# Antibody Changes at the Surface of a Lar Family Protein

The target is a restriction alleviation protein of the Lar family.

Target sequence: MKLPVCPDCGLPPEFHWKNYTFGSCSGSLKCPNEHYRVQHSYWAGGKNKARHALEQKWAEAVNKIEVKNG

Starting antibody Fv, each chain numbered sequentially as shown: VH: EVQLQQSGPGLVKPSQTLSLTCAISGDSVTSSDSLWNWIRQSPSRGLEWLGRTYYRFRWQNDYAVSVKSRITINPDTSKNQFSLQLNSVTPEDTAVYYCARDKGDYTNDDDSELSVVWGQGTMVTVSS VL: QAVVTQPASVSGSPGQSITISCTGTSSDVEAFDFVSWYQQHPGKAPKLIIYEVNKRASGISYRFSGSKSGNTASLTISGLQAEDEANYYCSSWGDNNSFGGGTKVTVL

Here is the predicted structure of the unmutated complex.
């Protein structure tokens, strides 16, 4: 899915991935200037599903902002 | 330096609730970088991860399937602690219980490192 | 039950290299990207030594290294020293709380 850019700065969002031990992982998708951010926690081995969930959360968040401002 | 100090009774009767507390120094229980875990160890079952609590926009919990119906892990932000409650205990719950802080590693940052800090352990015996 | 299997014991002489295996019964290869290794001396809490198969935790000697092939992860201790005598546990994602049964390392 092609991700919409940040409505505030026009930059594409970037993925950030963090691993823990005991099976926990976290991902986020945010613009480089941190205007907007979405987050998703997942179990180890679930990164592909988490990527898709983050992409959907980002697209929904941007759509709500653009509809409200538009 | 992060340190974890455990407290709680070492003897619990069957069918009662096991209750332990882990006090944190050098970090905050509300830190978004940290997960707050309970693990136990027994000769018959070995090491078992029981569950965790953590703050991500709101408090969240993950529990091991084997104990999910009996376990509660709660933060106490005013005392900078987190607790374990395990209901309806049996002798199979006899173990050394550890709290542990897990600080994550960013996968695209070569300077980032995963670290785990453990409490001192609490031997809990479930016996009549 | 443990999802992963370790040998009960491994021994070696000072200066030698030893390897401890951690074998999963699951066909989920992705779960083996998250193998960790813990060292535990008697009466002490476990200590993380290796995470994500081959990354050393902070302060861990280069004598400790990790690898995997298929469903088997391995911890190698080179230049074996007396203080390496301990129990070693692997953990994997398997079912979110899977630790191996532990391997006692004896330094001869």
């Amino acid at each position: 899915m092609k991700l919409p850019v940040c409505p505030d700065c026009g930059l594409p969002p970037e993925f950030h991935w963090k691993n823990y031990t005991f099976g926990s992982c976290s991902g986020s998708l945010k613009c480089p200037n941190e205007h907007y951010r979405v987050q998703h926690s997942y179990w180890a081995g679930g990164k592909n599903k988490a990527r898709h969930a983050l992409e959907q959360k980002w697209a929904e968040a941007v759509n709500k902002i653009e509809v409200k401002n538009g | 330096e992060v340190q974890l100090q455990q407290s709680g009774p070492g003897l619990v009767k069957p069918s009662q609730t096991l209750s332990l507390t882990c006090a944190i120094s050098g970090d905050s229980v509300t830190s978004s970088d940290s997960l707050w875990n309970w693990i136990r160890q027994s000769p018959s079952r070995g090491l078992e991860w029981l569950g965790r609590t953590y703050y991500r926009f709101r408090w969240q919990n993950d529990y091991a399937v084997s104990v999910k119906s009996r376990i509660t892990i709660n933060p106490d932000t005013s005392k900078n602690q987190f607790s374990l409650q395990l209901n309806s205990v049996t002798p199979e719950d006899t173990a050394v219980y550890y709290c542990a802080r897990d600080k994550g590693d960013y996968t695209n940052d070569d300077d980032s490192e995963l670290s785990v800090v453990w409490g001192q352990g609490t031997m809990v015996t479930v016996s009549s | 039950q443990a999802v992963v299997t370790q040998p009960a014991s491994v021994s070696g002489s000072p200066g030698q290299s030893i390897t401890i295996s951690c074998t999963g019964t699951s066909s989920d290869v992705e779960a083996f990207d998250f193998v960790s290794w813990y060292q535990q001396h008697p009466g002490k809490a476990p200590k993380l030594i290796i995470y994500e198969v081959n990354k050393r935790a902070s302060g861990i000697s280069y004598r400790f290294s990790g690898s995997k092939s298929g469903n088997t992860a391995s911890l190698t201790i080179s230049g074996l020293q007396a203080e390496d005598e301990a129990n070693y546990y692997c953990s994997s994602w398997g079912d979110n709380n899977s630790f191996g049964g532990g391997t006692k390392v004896t330094v001869l």

Every structure and every effect on binding described here was computed with a structure prediction model; none was measured.

## Heavy-chain Leu35Phe + Arg52Ile + Gly104Ala

This mutant carried three heavy-chain changes. Leu35 in CDR-H1 packed against the target's Tyr20. Arg52 in CDR-H2 hydrogen-bonded to the backbone of Phe22 and lay against Ser24 and Trp43. Gly104 in CDR-H3 only grazed Lys18, Asn19 and Tyr20.

Between mutant and template, the predicted advantage in binding went to the template, which was kept. The model gave no reliable placement for the new side chains. One plausible cause is that isoleucine, being apolar, could not replace the hydrogen bond of Arg52, but the three effects cannot be separated.

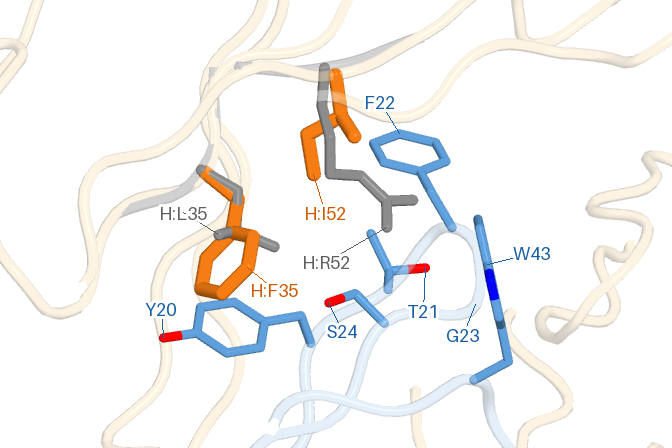
Heavy-chain Arg52Ile and Leu35Phe laid onto the earlier design's pose, with old side chains in gray, new ones in orange and target residues, including Tyr20, Phe22 and Trp43, in blue. Here and below, any dashes link polar atoms that lie close in one sampled model; a bond that most other predictions lack is treated as absent in the text.

## Heavy-chain Arg56Thr + Val116Ser, light-chain Phe34Asn

Heavy-chain Arg56, in CDR-H2, hydrogen-bonded to the target's Tyr20, Ser26 and Ser41. Heavy-chain Val116, in CDR-H3, packed on Thr21 and Phe22. Light-chain Phe34, in CDR-L1, packed on Asn19, Cys25 and Ala44. All three were replaced by smaller polar residues.

Following these changes, the antibody was predicted to bind the target far more weakly, and the template stood. No new contacts could be read with confidence. The mutant probably suffered from losing apolar surface and a long, charged side chain together, though no single change can be blamed.

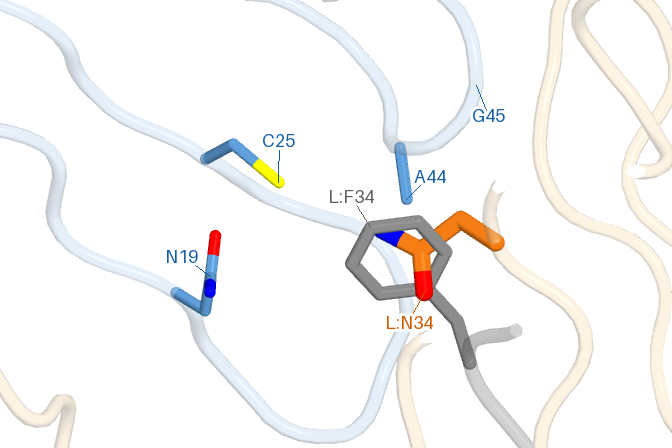
Light-chain Phe34Asn beside the target's Asn19, Cys25, Ala44 and Gly45.

## Heavy-chain Leu35Tyr + Asn37Asp + Arg56Phe

Two of these positions had been changed before: Leu35, which packed on the target's Tyr20, and Arg56, which hydrogen-bonded to Tyr20, Ser26 and Ser41. The third, Asn37 in CDR-H1, packed on Phe22.

The combination was predicted to disfavor complex formation, so it was not carried forward. The mutant's contacts were again too uncertain to interpret. Phenylalanine is large but cannot hydrogen-bond through its side chain, which may have left the polar partners of Arg56 unsatisfied; the other two changes may have contributed.

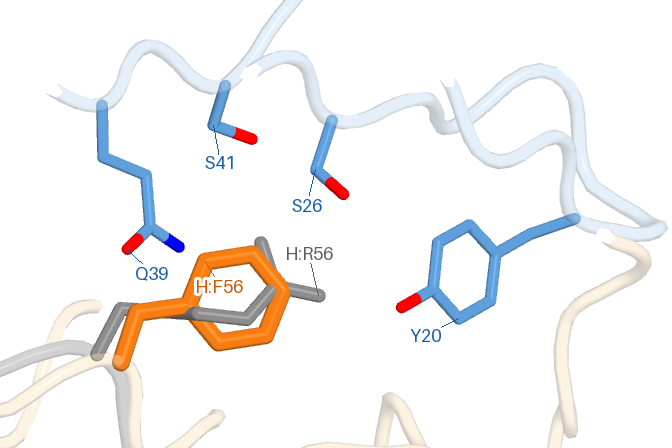
Heavy-chain Arg56Phe near the target's Tyr20, Ser26, Gln39 and Ser41.

## Heavy-chain Thr107Ile, light-chain Ser36Pro

Heavy-chain Thr107, in CDR-H3, paired backbone to backbone with the target's Trp17 and also packed on it. Light-chain Ser36, in CDR-L1, made only slight contact with Thr21.

With both changes in place, binding to the target dropped, per the model, and the template was retained. The mutant's interface was not confidently placed. Proline is unusually rigid and may have disturbed the CDR-L1 loop, but nothing here separates its effect from that of Ile107.

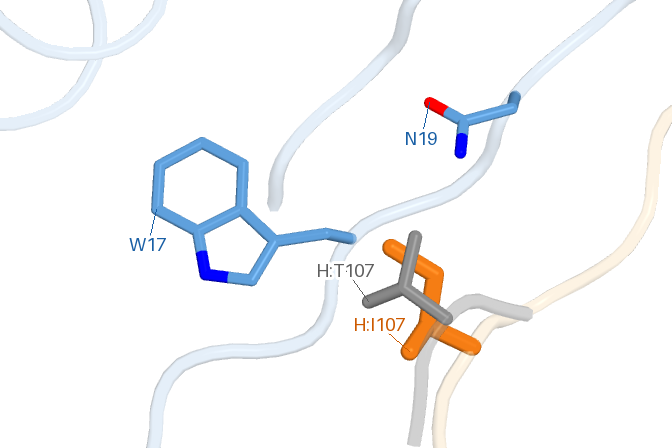
Heavy-chain Thr107Ile beside the target's Trp17 and Asn19.

## Heavy-chain Arg52Phe + Asp105Glu, light-chain Phe34Thr

Heavy-chain Arg52 hydrogen-bonded to the backbone of the target's Phe22 and packed on Ser24 and Trp43. Heavy-chain Asp105, in CDR-H3, paired with Asn19 through backbone atoms alone. Light-chain Phe34 packed on Asn19, Cys25 and Ala44.

Against the template, the three changes were predicted to leave the antibody a poorer binder, and they were dropped. No dependable contacts were available for the mutant. Threonine offers much less apolar surface than phenylalanine, a likely handicap at light-chain position 34, although Arg52Phe may have cost as much or more.

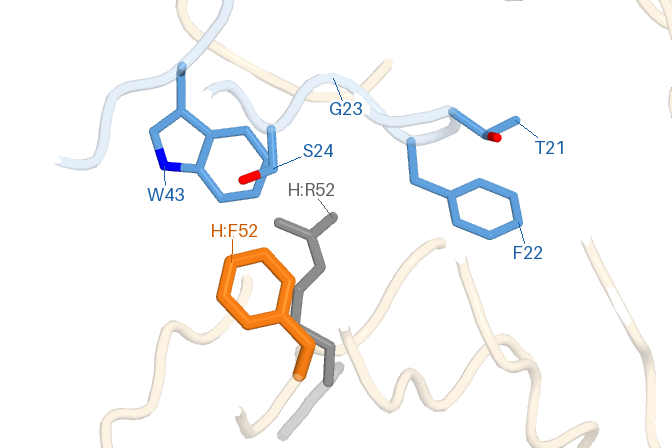
Heavy-chain Arg52Phe near the target's Thr21, Phe22, Gly23, Ser24 and Trp43.

## Heavy-chain Tyr106Arg, light-chain Glu30Arg

Heavy-chain Tyr106, in CDR-H3, hydrogen-bonded to the target's Lys18 and packed on it. Light-chain Glu30, in CDR-L1, made a faint contact with Gly45.

The pair was predicted to render the antibody neither more nor less potent at binding the target, and the template was left as it was. Arg106 made only slight contact with Trp17 and Lys18, and Arg30 had no steady contact. Placing a positive charge near Lys18 might have been expected to hurt; the contacts do not explain why the prediction barely moved.

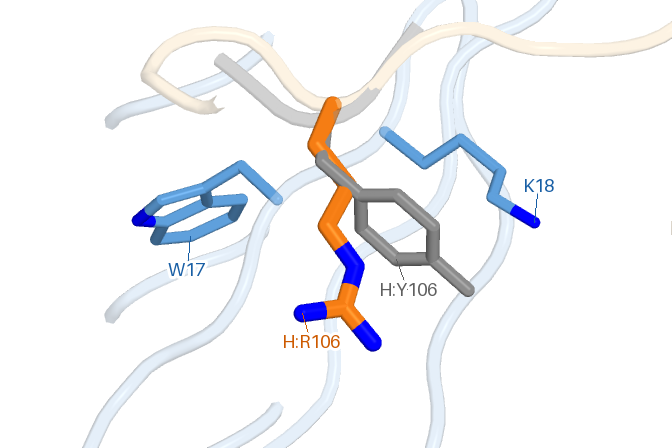
Heavy-chain Tyr106Arg beside the target's Trp17 and Lys18.

## Heavy-chain Asp102Ser

This mutant had a single change. Asp102, in CDR-H3, packed on the target's Tyr20 and Thr21, and its side chain hydrogen-bonded to the backbone of Thr21.

Compared with the template, the mutant was predicted to be at a disadvantage in binding, and Asp102 stayed. The new contacts were not resolved with confidence. Serine can also hydrogen-bond, but it is smaller and uncharged, which may have weakened the contact in this template.

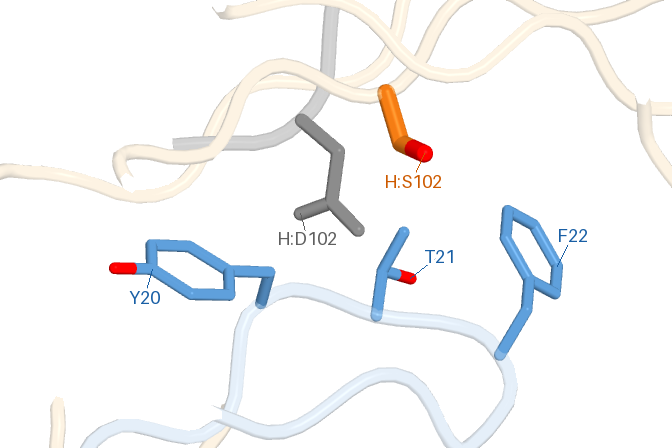
Heavy-chain Asp102Ser near the target's Tyr20, Thr21 and Phe22.

## Heavy-chain Asp33Tyr, light-chain Phe34Tyr

Heavy-chain Asp33, in CDR-H1, formed a salt bridge with the target's Lys18. Light-chain Phe34 packed on Asn19, Cys25 and Ala44.

Following these changes, the antibody was expected to bind the target more weakly, so neither was kept. The mutant's pose was too uncertain to show what replaced the old contacts. Tyrosine carries no negative charge to pair with Lys18, a likely part of the loss, though Phe34Tyr may also have mattered.

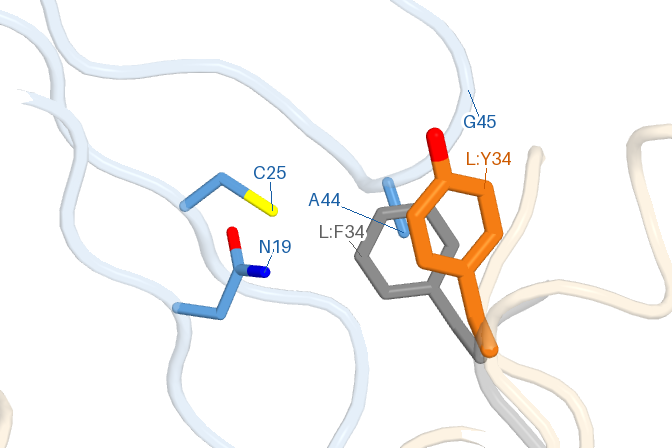
Light-chain Phe34Tyr laid onto the earlier design's pose, near the target's Asn19, Cys25, Ala44 and Gly45.

## Heavy-chain Phe57Ile

Phe57, in CDR-H2, packed on the target's Gln39, its only listed contact.

The change was predicted to leave complex formation essentially unaffected, and the template was not replaced. Ile57 had no steady contact with the target. The lost packing against a polar residue was probably worth little.

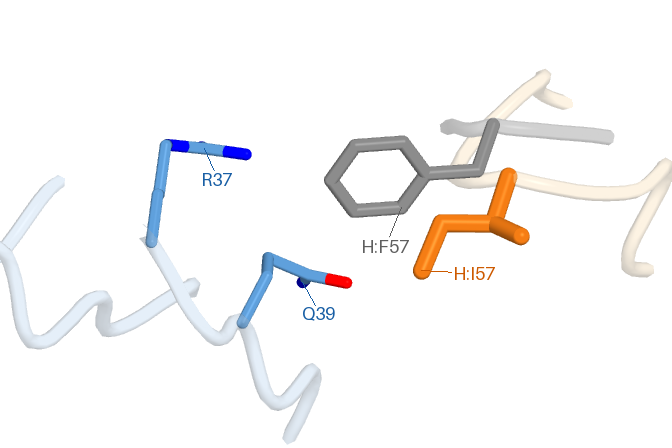
Heavy-chain Phe57Ile near the target's Arg37 and Gln39.

## Heavy-chain Gln60Arg + Asp105Tyr

Gln60, in CDR-H2, had no steady contact with the target. Asp105 paired backbone to backbone with the target's Asn19.

With both changes tried, binding to the target held about steady, per the model, and the template remained in place. Tyr105 kept the backbone pairing and added packing on Asn19, while Arg60 still touched nothing steadily. Light-chain Glu52, however, lost its hydrogen bond to Asn19 and its packing there, so gain and loss may have cancelled.

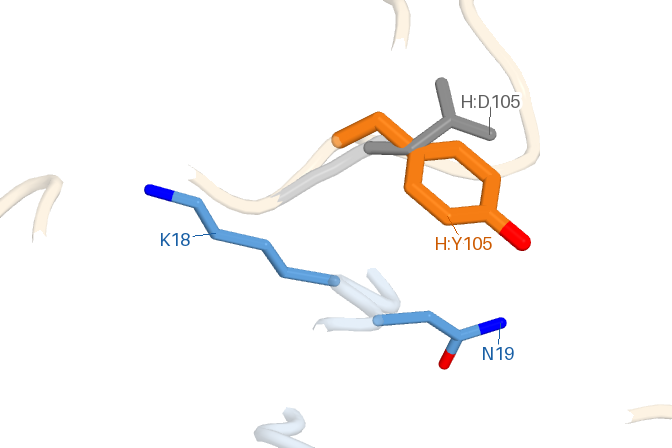
Heavy-chain Asp105Tyr beside the target's Lys18 and Asn19.

## Heavy-chain Phe57Ser + Asp105Tyr + Tyr106Asp

Phe57 packed on the target's Gln39, Asp105 paired with Asn19 through the backbone, and Tyr106 hydrogen-bonded to and packed on Lys18.

Against the template, this mutant was predicted to be a better binder, and it became the new template. Tyr105 kept the backbone pairing and packed on Asn19. Ser57 made no steady contact, Asp106 only brushed Trp17 and Lys18, and Arg52 lost its packing on Trp43. A negative charge near Lys18 may have helped, but the three changes were not tested apart.

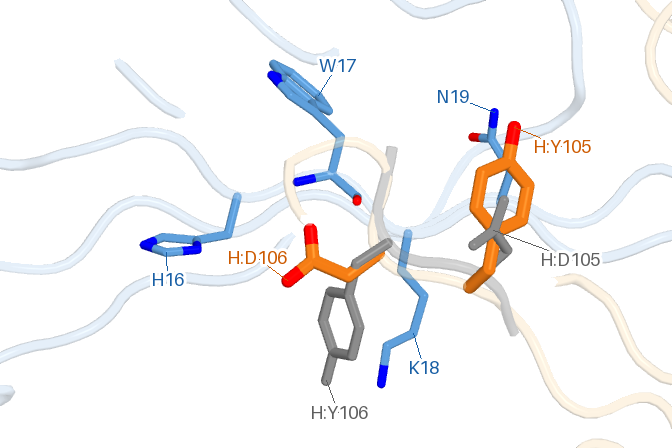
Heavy-chain Asp105Tyr and Tyr106Asp near the target's His16, Trp17, Lys18 and Asn19.

## Heavy-chain Lys103Gly

Lys103, in CDR-H3, made only slight contact with the target's Tyr20.

This change was predicted to render the antibody less potent at binding the target, and it was not adopted. The backbone of Gly103 hydrogen-bonded to Lys18, the backbone of Asp33 to Tyr20, and the side chain of Asp102 to Thr21. Meanwhile Leu114 lost its packing on Tyr20, Val116 its packing on Phe22, and light-chain Tyr38 its hydrogen bond to Thr21. The lost apolar packing probably outweighed the new hydrogen bonds.

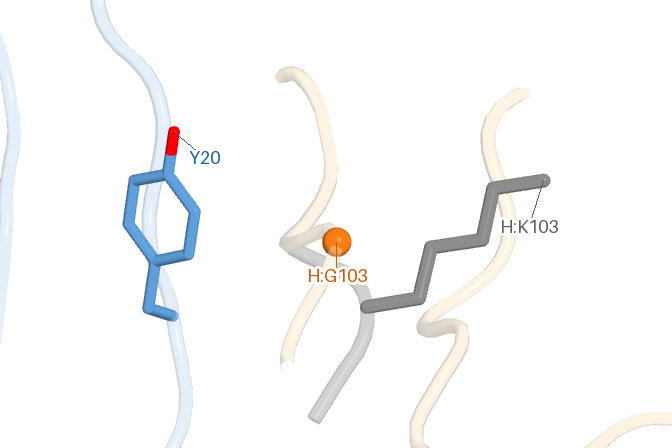
Heavy-chain Lys103Gly near the target's Tyr20.

## Light-chain Ser36His

Ser36, in CDR-L1, made only slight contact with the target's Thr21.

Between mutant and template, the predicted advantage in binding went to the mutant, which became the new template. The His36 side chain hydrogen-bonded to the backbone of Thr21 and packed on that residue. Heavy-chain Asp102 gained hydrogen bonds to Thr21 and to the backbone of Phe22, and light-chain Trp93 gained one to the backbone of Thr21; light-chain Tyr38 lost its own to Thr21. Histidine is larger than serine and still polar, which likely suited this spot.

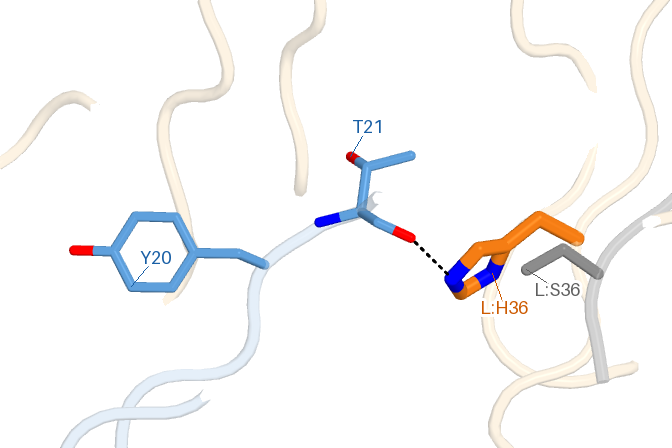
Light-chain Ser36His beside the target's Tyr20 and Thr21.

## Heavy-chain Leu114Glu

Leu114, in CDR-H3, packed on the target's Tyr20 and Thr21.

Following this change, the antibody was predicted to bind the target more weakly, and Leu114 was kept. Glu114 had no steady contact. Asp33 lost its salt bridge with Lys18, and Thr107 lost its backbone pairing with Trp17 and its packing on Asn19. The backbone of Lys103 gained a hydrogen bond to Lys18, and light-chain Leu48 packed on Thr21. A charged side chain was probably a poor substitute for an apolar one here.

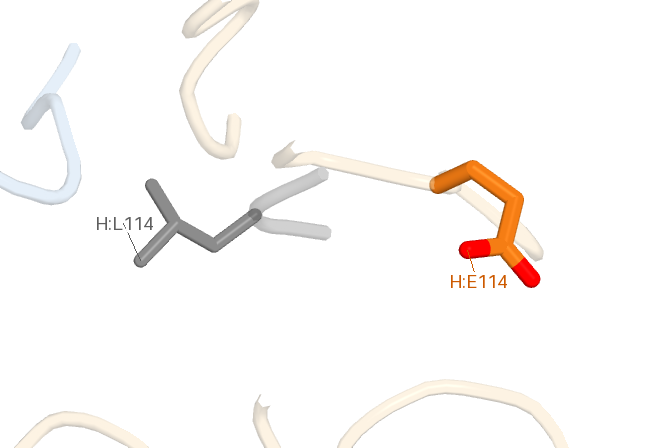
Heavy-chain Leu114Glu, with the old binder laid onto the new pose; no target residue lies close enough to be drawn.

## Heavy-chain Asp102Ser, light-chain Ala31Arg

Asp102 now packed on the target's Tyr20, Thr21 and Phe22, and its side chain hydrogen-bonded to Thr21 and to the backbones of Thr21 and Phe22. Light-chain Ala31, in CDR-L1, touched nothing steadily.

Together, the changes were predicted to favor complex formation, and both were carried forward. Ser102 kept its packing on Tyr20 and its hydrogen bonds to Thr21 and that residue's backbone; Arg31 made no steady contact. Asp33 gained packing on Lys18 and a hydrogen bond to Tyr20, and Asp106 packed on Lys18. In exchange, Asp62 lost its packing on Trp43, Thr107 its packing on Asn19, and His36 its hydrogen bond to the backbone of Thr21. Asp102Ser had looked unfavorable in the original template, and the contacts do not settle whether the altered surroundings or Arg31 made the difference.

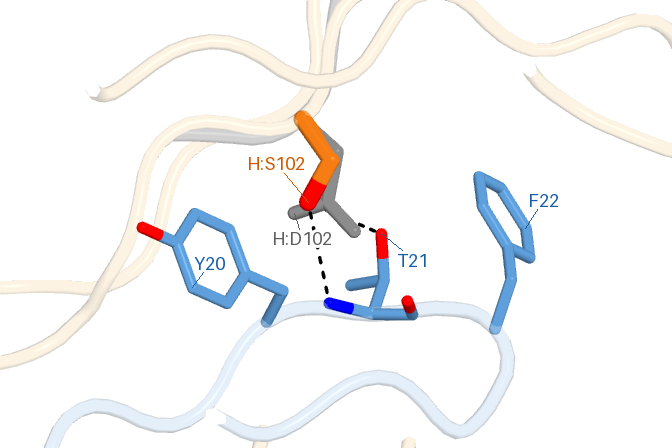
Heavy-chain Asp102Ser near the target's Tyr20, Thr21 and Phe22.

## The best design

The overall best was this last mutant, predicted to bind far better than the start, with moderate confidence in its interface. It combined heavy-chain Phe57Ser, Asp102Ser, Asp105Tyr and Tyr106Asp with light-chain Ala31Arg and Ser36His.

Final sequence: VH: EVQLQQSGPGLVKPSQTLSLTCAISGDSVTSSDSLWNWIRQSPSRGLEWLGRTYYRSRWQNDYAVSVKSRITINPDTSKNQFSLQLNSVTPEDTAVYYCARSKGYDTNDDDSELSVVWGQGTMVTVSS VL: QAVVTQPASVSGSPGQSITISCTGTSSDVERFDFVHWYQQHPGKAPKLIIYEVNKRASGISYRFSGSKSGNTASLTISGLQAEDEANYYCSSWGDNNSFGGGTKVTVL

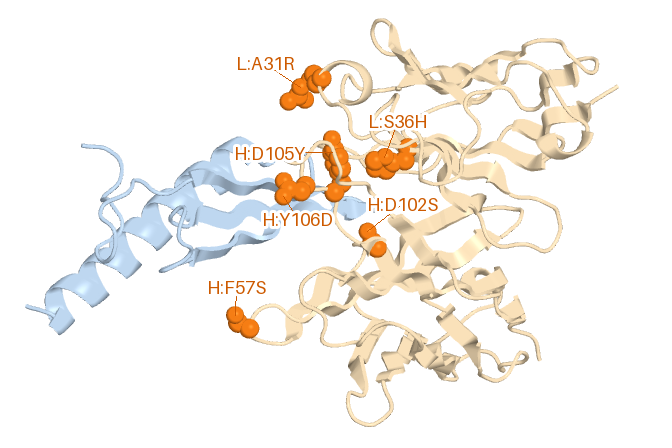
The whole final complex, with the target in pale blue, the binder in pale orange and the side chains that differ from the start as orange spheres.

## What this target wants from a binder

The predictions favor an apolar core flanked by well-placed polar and charged groups. Heavy-chain Leu114 should stay apolar: glutamate alone was unfavorable there. Light-chain Phe34 is best left as phenylalanine, since asparagine, threonine and tyrosine all appeared in weaker mutants, though always with other changes.

Arg52 and Arg56 of the heavy chain, which hydrogen-bond to the target around Phe22 and Tyr20, also seem worth keeping. Every mutant that replaced either one fared worse, again in combination. Near the target's Lys18, acidic side chains look suitable: Asp33 is best retained, and Asp106 belonged to a favorable set, although arginine at 106 was roughly neutral in its own pairing.

Beside the target's Thr21, light-chain position 36 favors histidine, which helped on its own; proline there was part of a weaker mutant. Heavy-chain Lys103 should not become glycine, despite its slight contact. Position 57 tolerates change, and Tyr105 is acceptable, with its separate benefit unproven. Serine at 102 depends on context, so a change rejected in one template may merit another trial in a later one.